User: The target is the bacterial mannitol-specific phosphotransferase enzyme IIA component: MTDLVQQAGIKLDATASSPEEAVDICGKLLVELGAITSSYADAMWEREQIFPSAIGMGFAIPHGTDESRAHVIFDQLVFVRLAKPISWADDEVTCVLGIASQGDGHVELLGNLAEMIQDEDKLAILQNSDNPEEIAQLLLGND

The starting design is a 64-residue minibinder: SRSEKIKEVLIKIVKIILEIFGEIDEEIFKKQKKKAEDLEKNTDDPEEVYKFLKKLIKILKEAN

This is the structural model for those sequences.
């Protein structure tokens, strides 16, 4: 069983000045973890331009196109917190969740995120914790 | 309000899930998109959106 979230995929002090830079950080982390090829990373930005992944409350969830799933090696989520908020499709974003999934696994992660944003304590951990392991366990559903 | 912000986030997650349906089954996509549009217009309660979101996830898993 491969963990969907690794501490190495959590970056809490990232700097980006645009959505493109933020998506690039996520793509590079996913490549470094071995989860995707660069083709999937390219697809993440291509997909972002079709339908922006900023969802409100400080979050964006960049992911690839359906065709690019062939370029995912194993399912993986990376979490990137930006040192300063950036403007992203009329939202301000600080928390960027980059998603790589071969199948429908990212749908389950979207359900987990939907639950977390409704829980004030869990949301505060995602937004403010300096402990990558705490964040990883929360994203895995092991709170 | 926080409740309004939560509803807005949940609706956007629903739209991303529906994008996935559009790639799998166009008939399911059209039916669920209309329900999502009706829900977005007619409810202020994020709990109702969350229930629909969970139903979508179940439908998608069964369609795969």
């Amino acid at each position: 069983m491969t963990d969907l979230v690794q501490q190495a995929g959590i970056k809490l002090d990232a700097t980006a000045s645009s959505p493109e830079e933020a998506v690039d950080i996520c793509g590079k982390l996913l490549v470094e973890l071995g989860a995707i090829t660069s083709s999937y990373a390219d697809a993440m930005w291509e997909r972002e331009q079709i339908f922006p992944s900023a969802i409100g409350m400080g979050f964006a969830i960049p992911h690839g196109t359906d065709e690019s799933r062939a370029h995912v090696i194993f399912d993986q989520l990376v979490f990137v917190r930006l040192a300063k908020p950036i403007s992203w499709a009329d939202d301000e974003v600080t928390c960027v969740l980059g998603i790589a999934s071969q199948g429908d696994g990212h749908v389950e992660l979207l359900g987990n995120l939907a639950e977390m944003i409704q829980d004030e304590d869990k949301l505060a951990i995602l937004q403010n914790s300096d402990n990558p392991e705490e964040i990883a366990q929360l994203l895995l559903g092991n709170d | 309000s926080r409740s309004e912000k939560i509803k807005e986030v949940l609706i956007k997650i629903v739209k991303i899930i529906l994008e996935i349906f559009g790639e799998i089954d166009e008939e399911i996509f059209k039916k669920q998109k209309k329900k999502a549009e009706d829900l977005e217009k007619n409810t202020d309660d994020p709990e109702e959106v969350y229930k629909f979101l969970k139903k979508l996830i179940k439908i998608l898993k069964e369609a795969n």

How does it sit on the target?

Advisor: It uses helices 1 and 3. On helix 1, V9, L10 and I13 cover a nonpolar patch including target I55, M57, A114 and I117, while R2 and E19 form salt bridges with target E120 and R47. On helix 3, Y50 and L53 meet target A114, and I57 and L60 rest against target V107. All structures and binding effects described here are computed rather than measured.

User: What does the first trial, K5W/K12M/I20Q, do?

Advisor: Predicted affinity decreases, so the starting design remains the parent sequence. W5 keeps the contact with target M57, and M12 reaches target F51 but gives up a salt bridge to target D91. Q20 adds hydrogen bonds to target R69 and H106, which may not repay the cost of taking a polar group out of water.

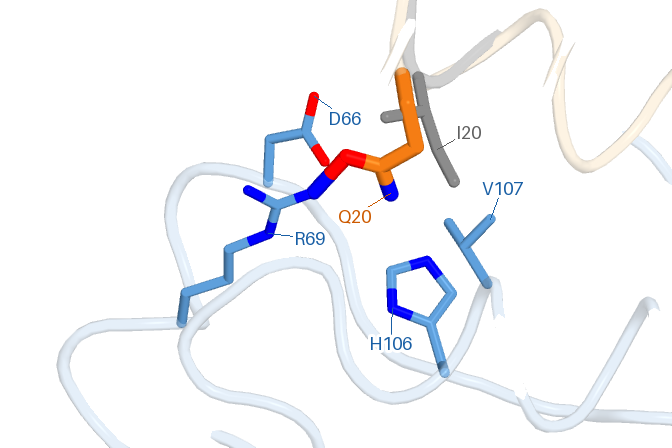
I20Q near target D66, R69, H106 and V107, with the old side chain gray, the new one orange and target residues blue. In every panel, a dashed line is a polar contact in that particular model; some don't hold up in repeat predictions, and the text doesn't count them.

User: What about I20L/L60V?

Advisor: Predicted binding is stronger, and this becomes the parent sequence. Position 20 shifts from target H106 to H63 and gains a backbone hydrogen bond with target R69. V60 still meets target V107, now joined by binder I17 and K61. Leucine's different branching may seat helix 1 better, though either swap could be responsible.

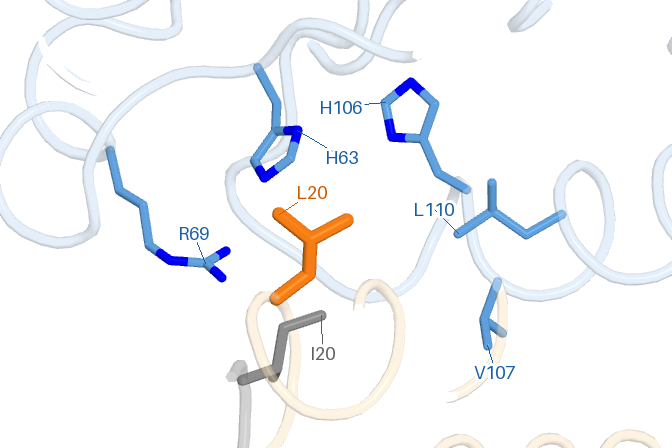
I20L among target H63, R69, H106, V107 and L110.

User: How does R2A/L53F fare?

Advisor: Predicted affinity decreases sharply. A2 cannot keep arginine's salt bridge to target E120. On helix 3, F53 touches target G111 as well as A114, but a ring may be too bulky where the helices come so close.

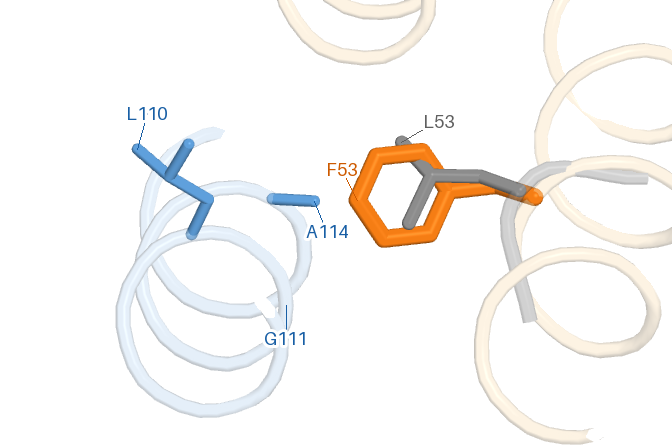
L53F facing target L110, G111 and A114.

User: And V9A/I13L/F21Y, all on helix 1?

Advisor: Predicted binding is about the same, so the parent sequence stays. A9 only grazes the patch valine covered, L13 keeps isoleucine's partners, and the Y21 hydroxyl bonds to the backbone of target V107. Small gains and losses may cancel.

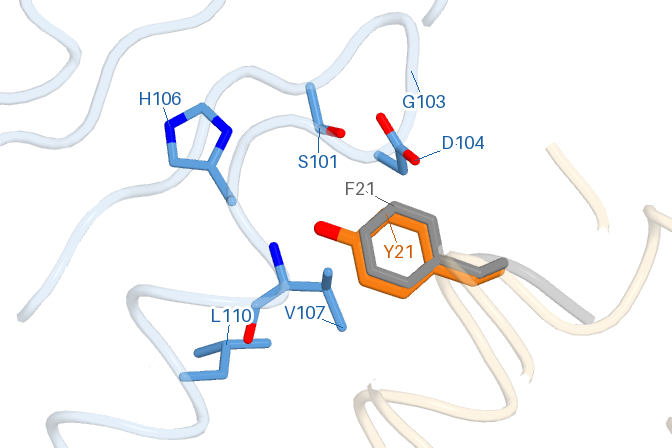
F21Y beside target S101, G103, D104, H106, V107 and L110.

User: What happens with R2A/L53F/I57N?

Advisor: Predicted binding is much weaker. The bridge to target E120 goes again, while F53 spreads across target L110, G111 and A114. N57 sets a polar amide against target V107, and binder F21 loses target D104 and V107. The other two swaps already do badly together, so asparagine's share is unclear.

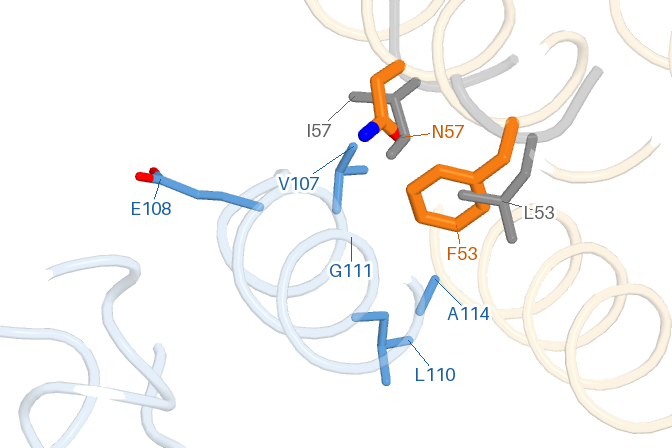
L53F/I57N with target V107, E108, L110, G111 and A114.

User: How about L10D/Y50H/K61N?

Advisor: This is predicted to impair binding. D10 loses leucine's snug fit against target A114 and I117, and N61 only skims target V107 and E108. H50 gains a hydrogen bond to target Q118, but that probably cannot offset lost packing and a charge beside a nonpolar surface.

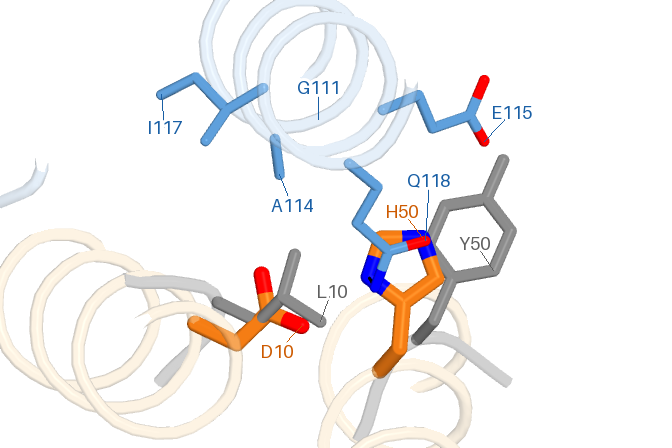
Y50H and L10D near target G111, A114, E115, I117 and Q118.

User: What comes of R2L/V9I/I13L?

Advisor: Predicted affinity decreases. I9 keeps valine's partners, but L13 slips off target L113 and the uncharged L2 loses target E120. Binder K5 and I6 also leave target M57, suggesting a looser start to helix 1.

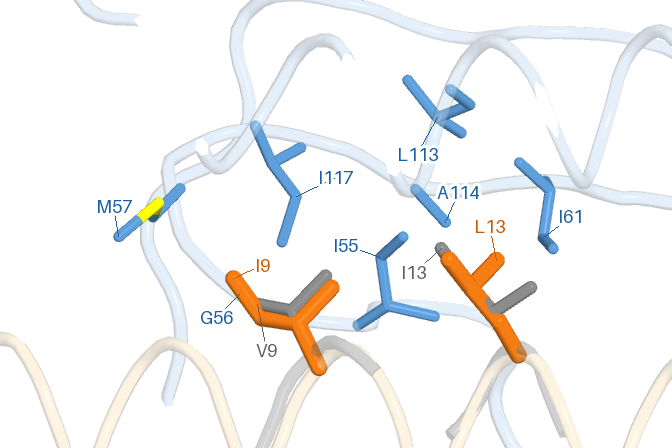
V9I/I13L against target I55, G56, M57, I61, L113, A114 and I117.

User: And R2I/I57L?

Advisor: The pair is predicted to impair binding. L57 meets target V107 as isoleucine did, whereas I2 trades the bridge to target E120 for a glancing contact with target M57. The missing charge pair is a plausible cause.

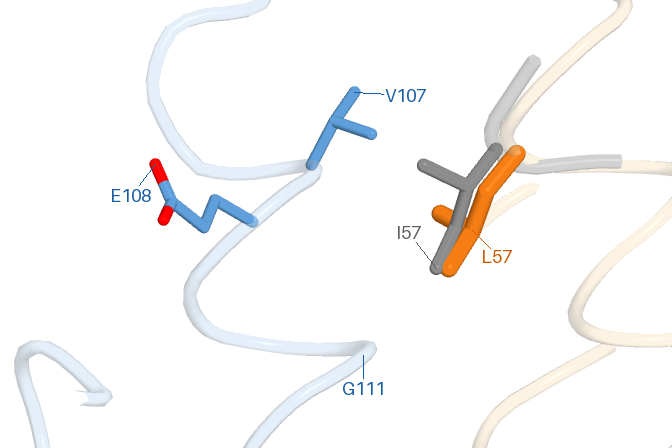
I57L beside target V107, E108 and G111.

User: What does V9F/L10Q/V60I do?

Advisor: Predicted binding is weaker. F9 reaches target F59 and L113 but leaves G56, and I60 stays on target V107. Q10 bonds to the backbone of target A114 while losing I117. The new contacts apparently do not make up for disturbing the original nonpolar fit.

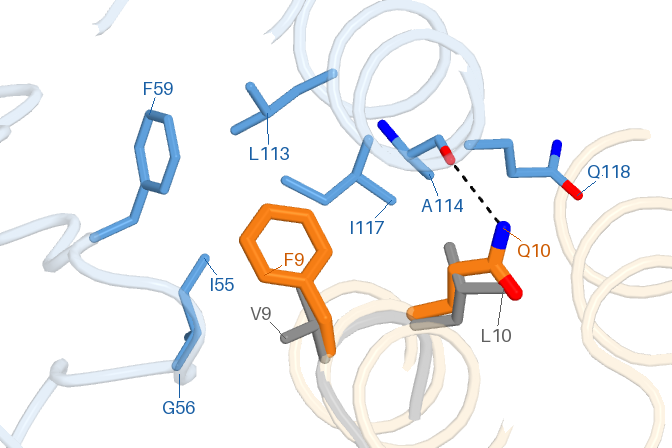
V9F/L10Q among target I55, G56, F59, L113, A114, I117 and Q118.

User: How does the I13F/L53A/V60L trial go?

Advisor: There is a large decrease in predicted affinity. F13 adds target I61 to its partners, A53 no longer reaches target A114, and L60 remains on target V107. Enlarging one side chain and shrinking another around target A114 may spoil how the two binder helices fit there.

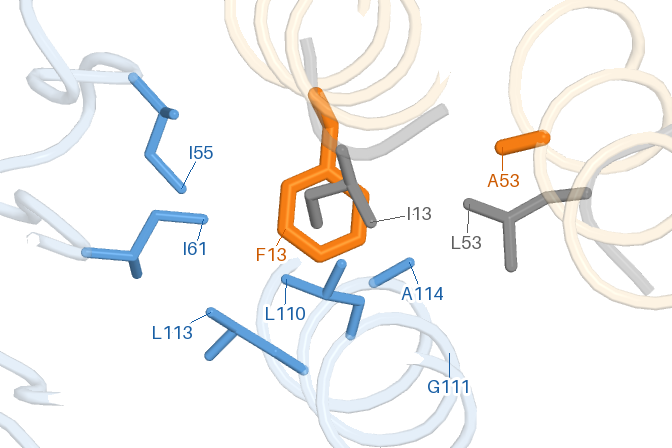
I13F/L53A with target I55, I61, L110, G111, L113 and A114.

User: What about V9I/K61Y?

Advisor: Predicted affinity decreases. I9 retains valine's contacts, but binder K5 and I6 lose target M57, as in the earlier V9I trial, so the extra bulk may lift that end of the helix. Y61 hydrogen-bonds to target E108 in place of lysine's packing against target V107 and E108, and removes a positive charge beside that acid.

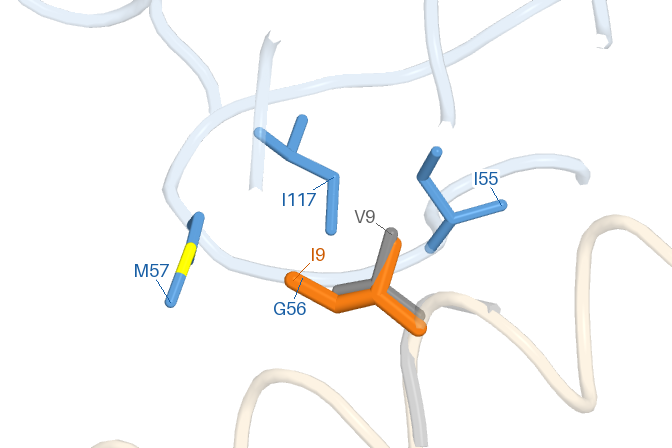
V9I over target I55, G56, M57 and I117.

User: And I57V/V60I, on helix 3?

Advisor: Predicted affinity is essentially unchanged, and the pair is not kept. Both positions still touch target V107, and V57 adds target E108. This surface seems to tolerate moving a methyl group between branched side chains.

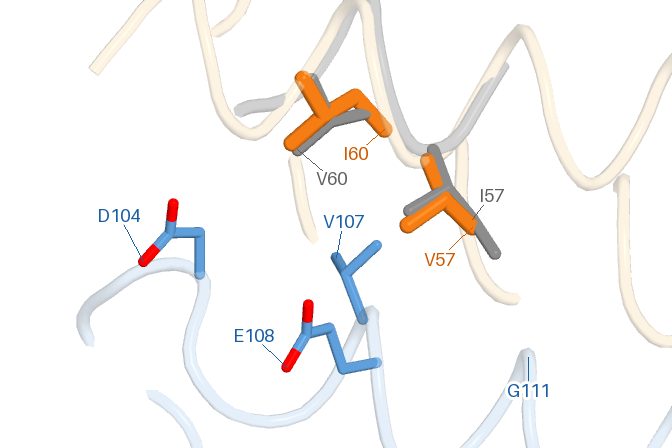
I57V/V60I near target D104, V107, E108 and G111.

User: What happens with K12G/I57V/N64S?

Advisor: Predicted affinity increases, and all three enter the parent sequence. At the binder's tail, S64 adds a hydrogen bond to target D104, which N64 only rested against in the previous parent. V57 again reaches target E108, while G12 nearly lets go of target I55. The serine bond may help, but no swap is tested alone.

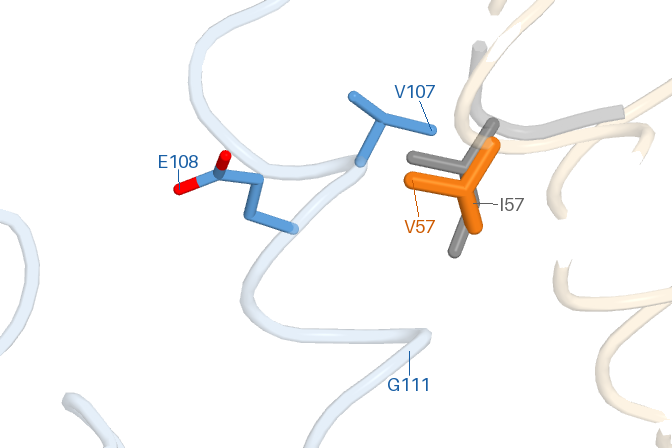
I57V facing target V107, E108 and G111.

User: How does L10K/S64T compare?

Advisor: Predicted binding is weaker. T64 preserves the hydrogen bond to target D104. K10 bonds to target Q118 but loses I117, as aspartate and glutamine did, which suggests that this site prefers a nonpolar side chain.

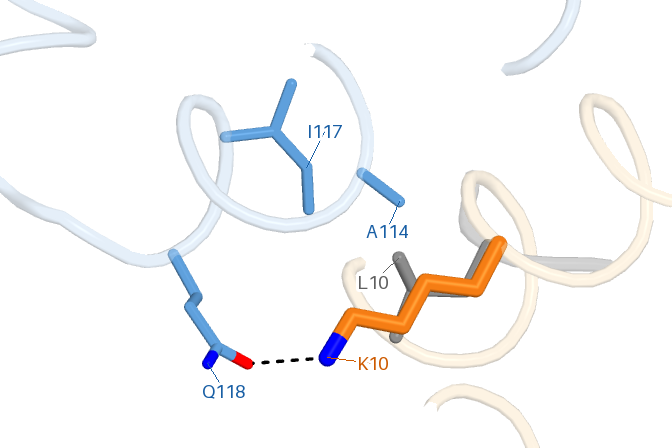
L10K beside target A114, I117 and Q118.

User: What about V9A/D44K/Y50F?

Advisor: Predicted binding holds level, so the parent sequence stands. A9 keeps target I55, M57 and I117 but loses G56, and loop position 44 has no lasting target contact either way. F50 retains target A114, E115 and Q118, suggesting that the ring matters more than tyrosine's hydroxyl.

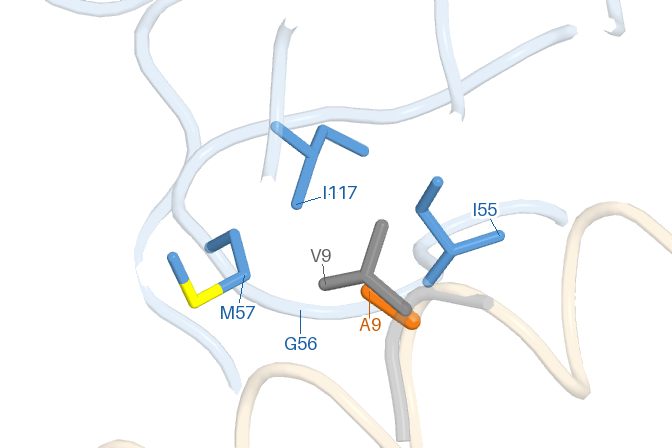
V9A against target I55, G56, M57 and I117.

User: And K5R/Y50F?

Advisor: There is no clear change in predicted affinity, and neither swap carries forward. R5 lies against target M57 with the same charge as lysine, and F50 keeps tyrosine's partners, as expected of conservative swaps.

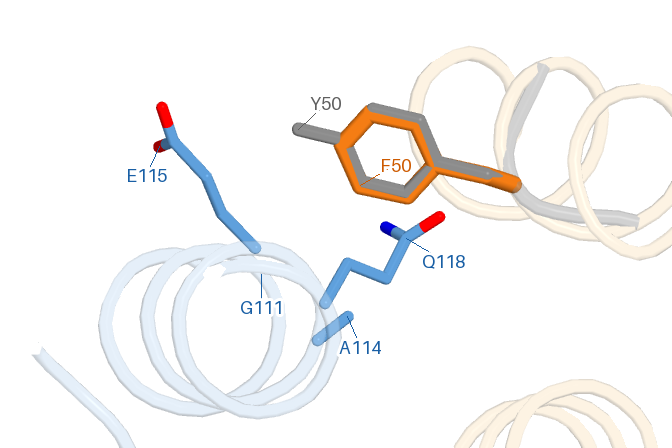
Y50F near target G111, A114, E115 and Q118.

User: What does V9A/D25Y/Y50F do?

Advisor: It is predicted to impair binding. A9 and F50 make the same contacts as they do alongside D44K, so the difference points to the loop swaps. Binder position 25 has no stable hold on the target before or after, however, and the contacts do not explain the result.

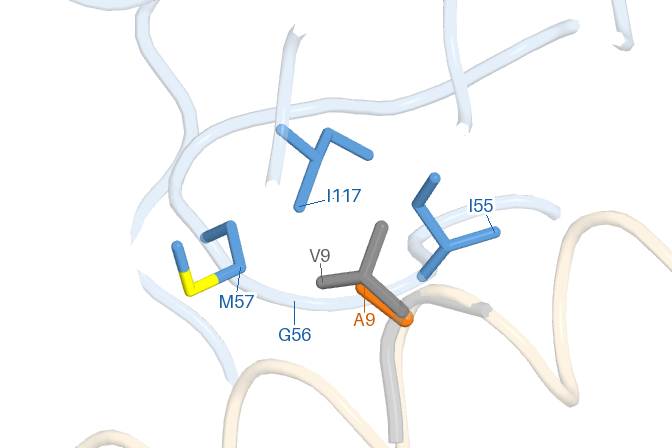
V9A with target I55, G56, M57 and I117.

User: How about E26P/Y50F?

Advisor: Predicted binding stays much the same, and the parent sequence is retained. Position 26, on helix 2, is off the interface with either side chain, and F50 again keeps tyrosine's contacts. Binder E23 no longer sits near the like-charged target D66, without evident benefit.

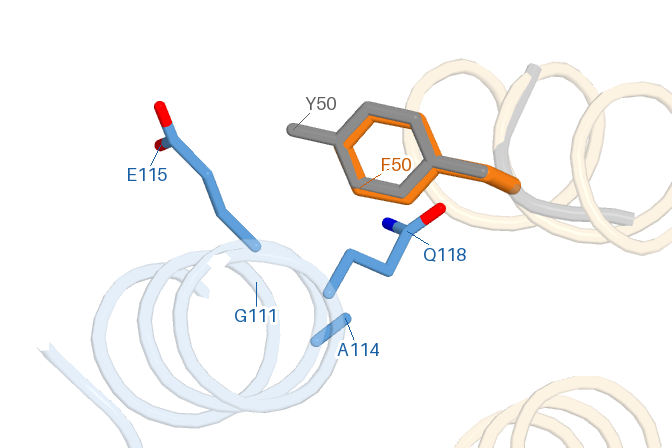
Y50F facing target G111, A114, E115 and Q118.

User: Which design is best overall, and what does this target want from a binder?

Advisor: The best carries K12G/I20L/I57V/L60V/N64S, with a confidently modelled interface and stronger predicted binding than the start: SRSEKIKEVLIGIVKIILELFGEIDEEIFKKQKKKAEDLEKNTDDPEEVYKFLKKLVKIVKEAS

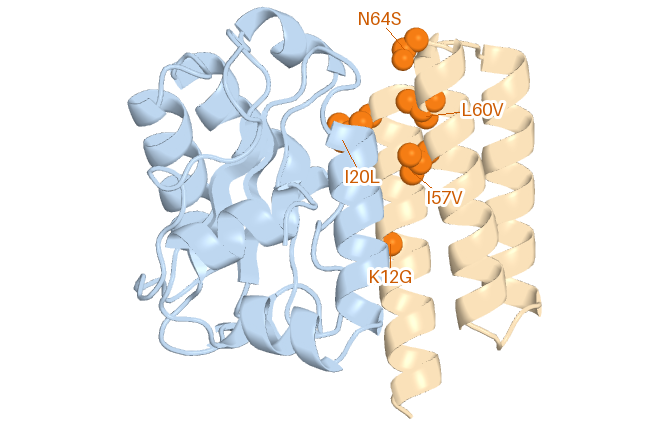
The final complex, with the target pale blue, the binder pale orange and side chains that differ from the start as orange spheres.

Because the swaps come in groups, preferences at single positions are inferences. The predictions favor moderately sized aliphatic side chains at binder V9, L10, I13 and L53, over the patch around target I55, A114 and I117. They also favor L20 against target H63, valines at binder 57 and 60 against target V107, and retained rings at binder 21 and 50, where either phenylalanine or tyrosine seems acceptable.

Around this core, the favored design pairs binder R2 with target E120, binder E19 with target R47, binder K61 with target E108, and binder S64 with target D104. The predictions argue against removing the positive charge at binder 2 or 61, making 10 polar, enlarging 9, putting a ring at 13, or greatly changing the size of 53. A new hydrogen bond seldom appears to compensate for lost nonpolar packing.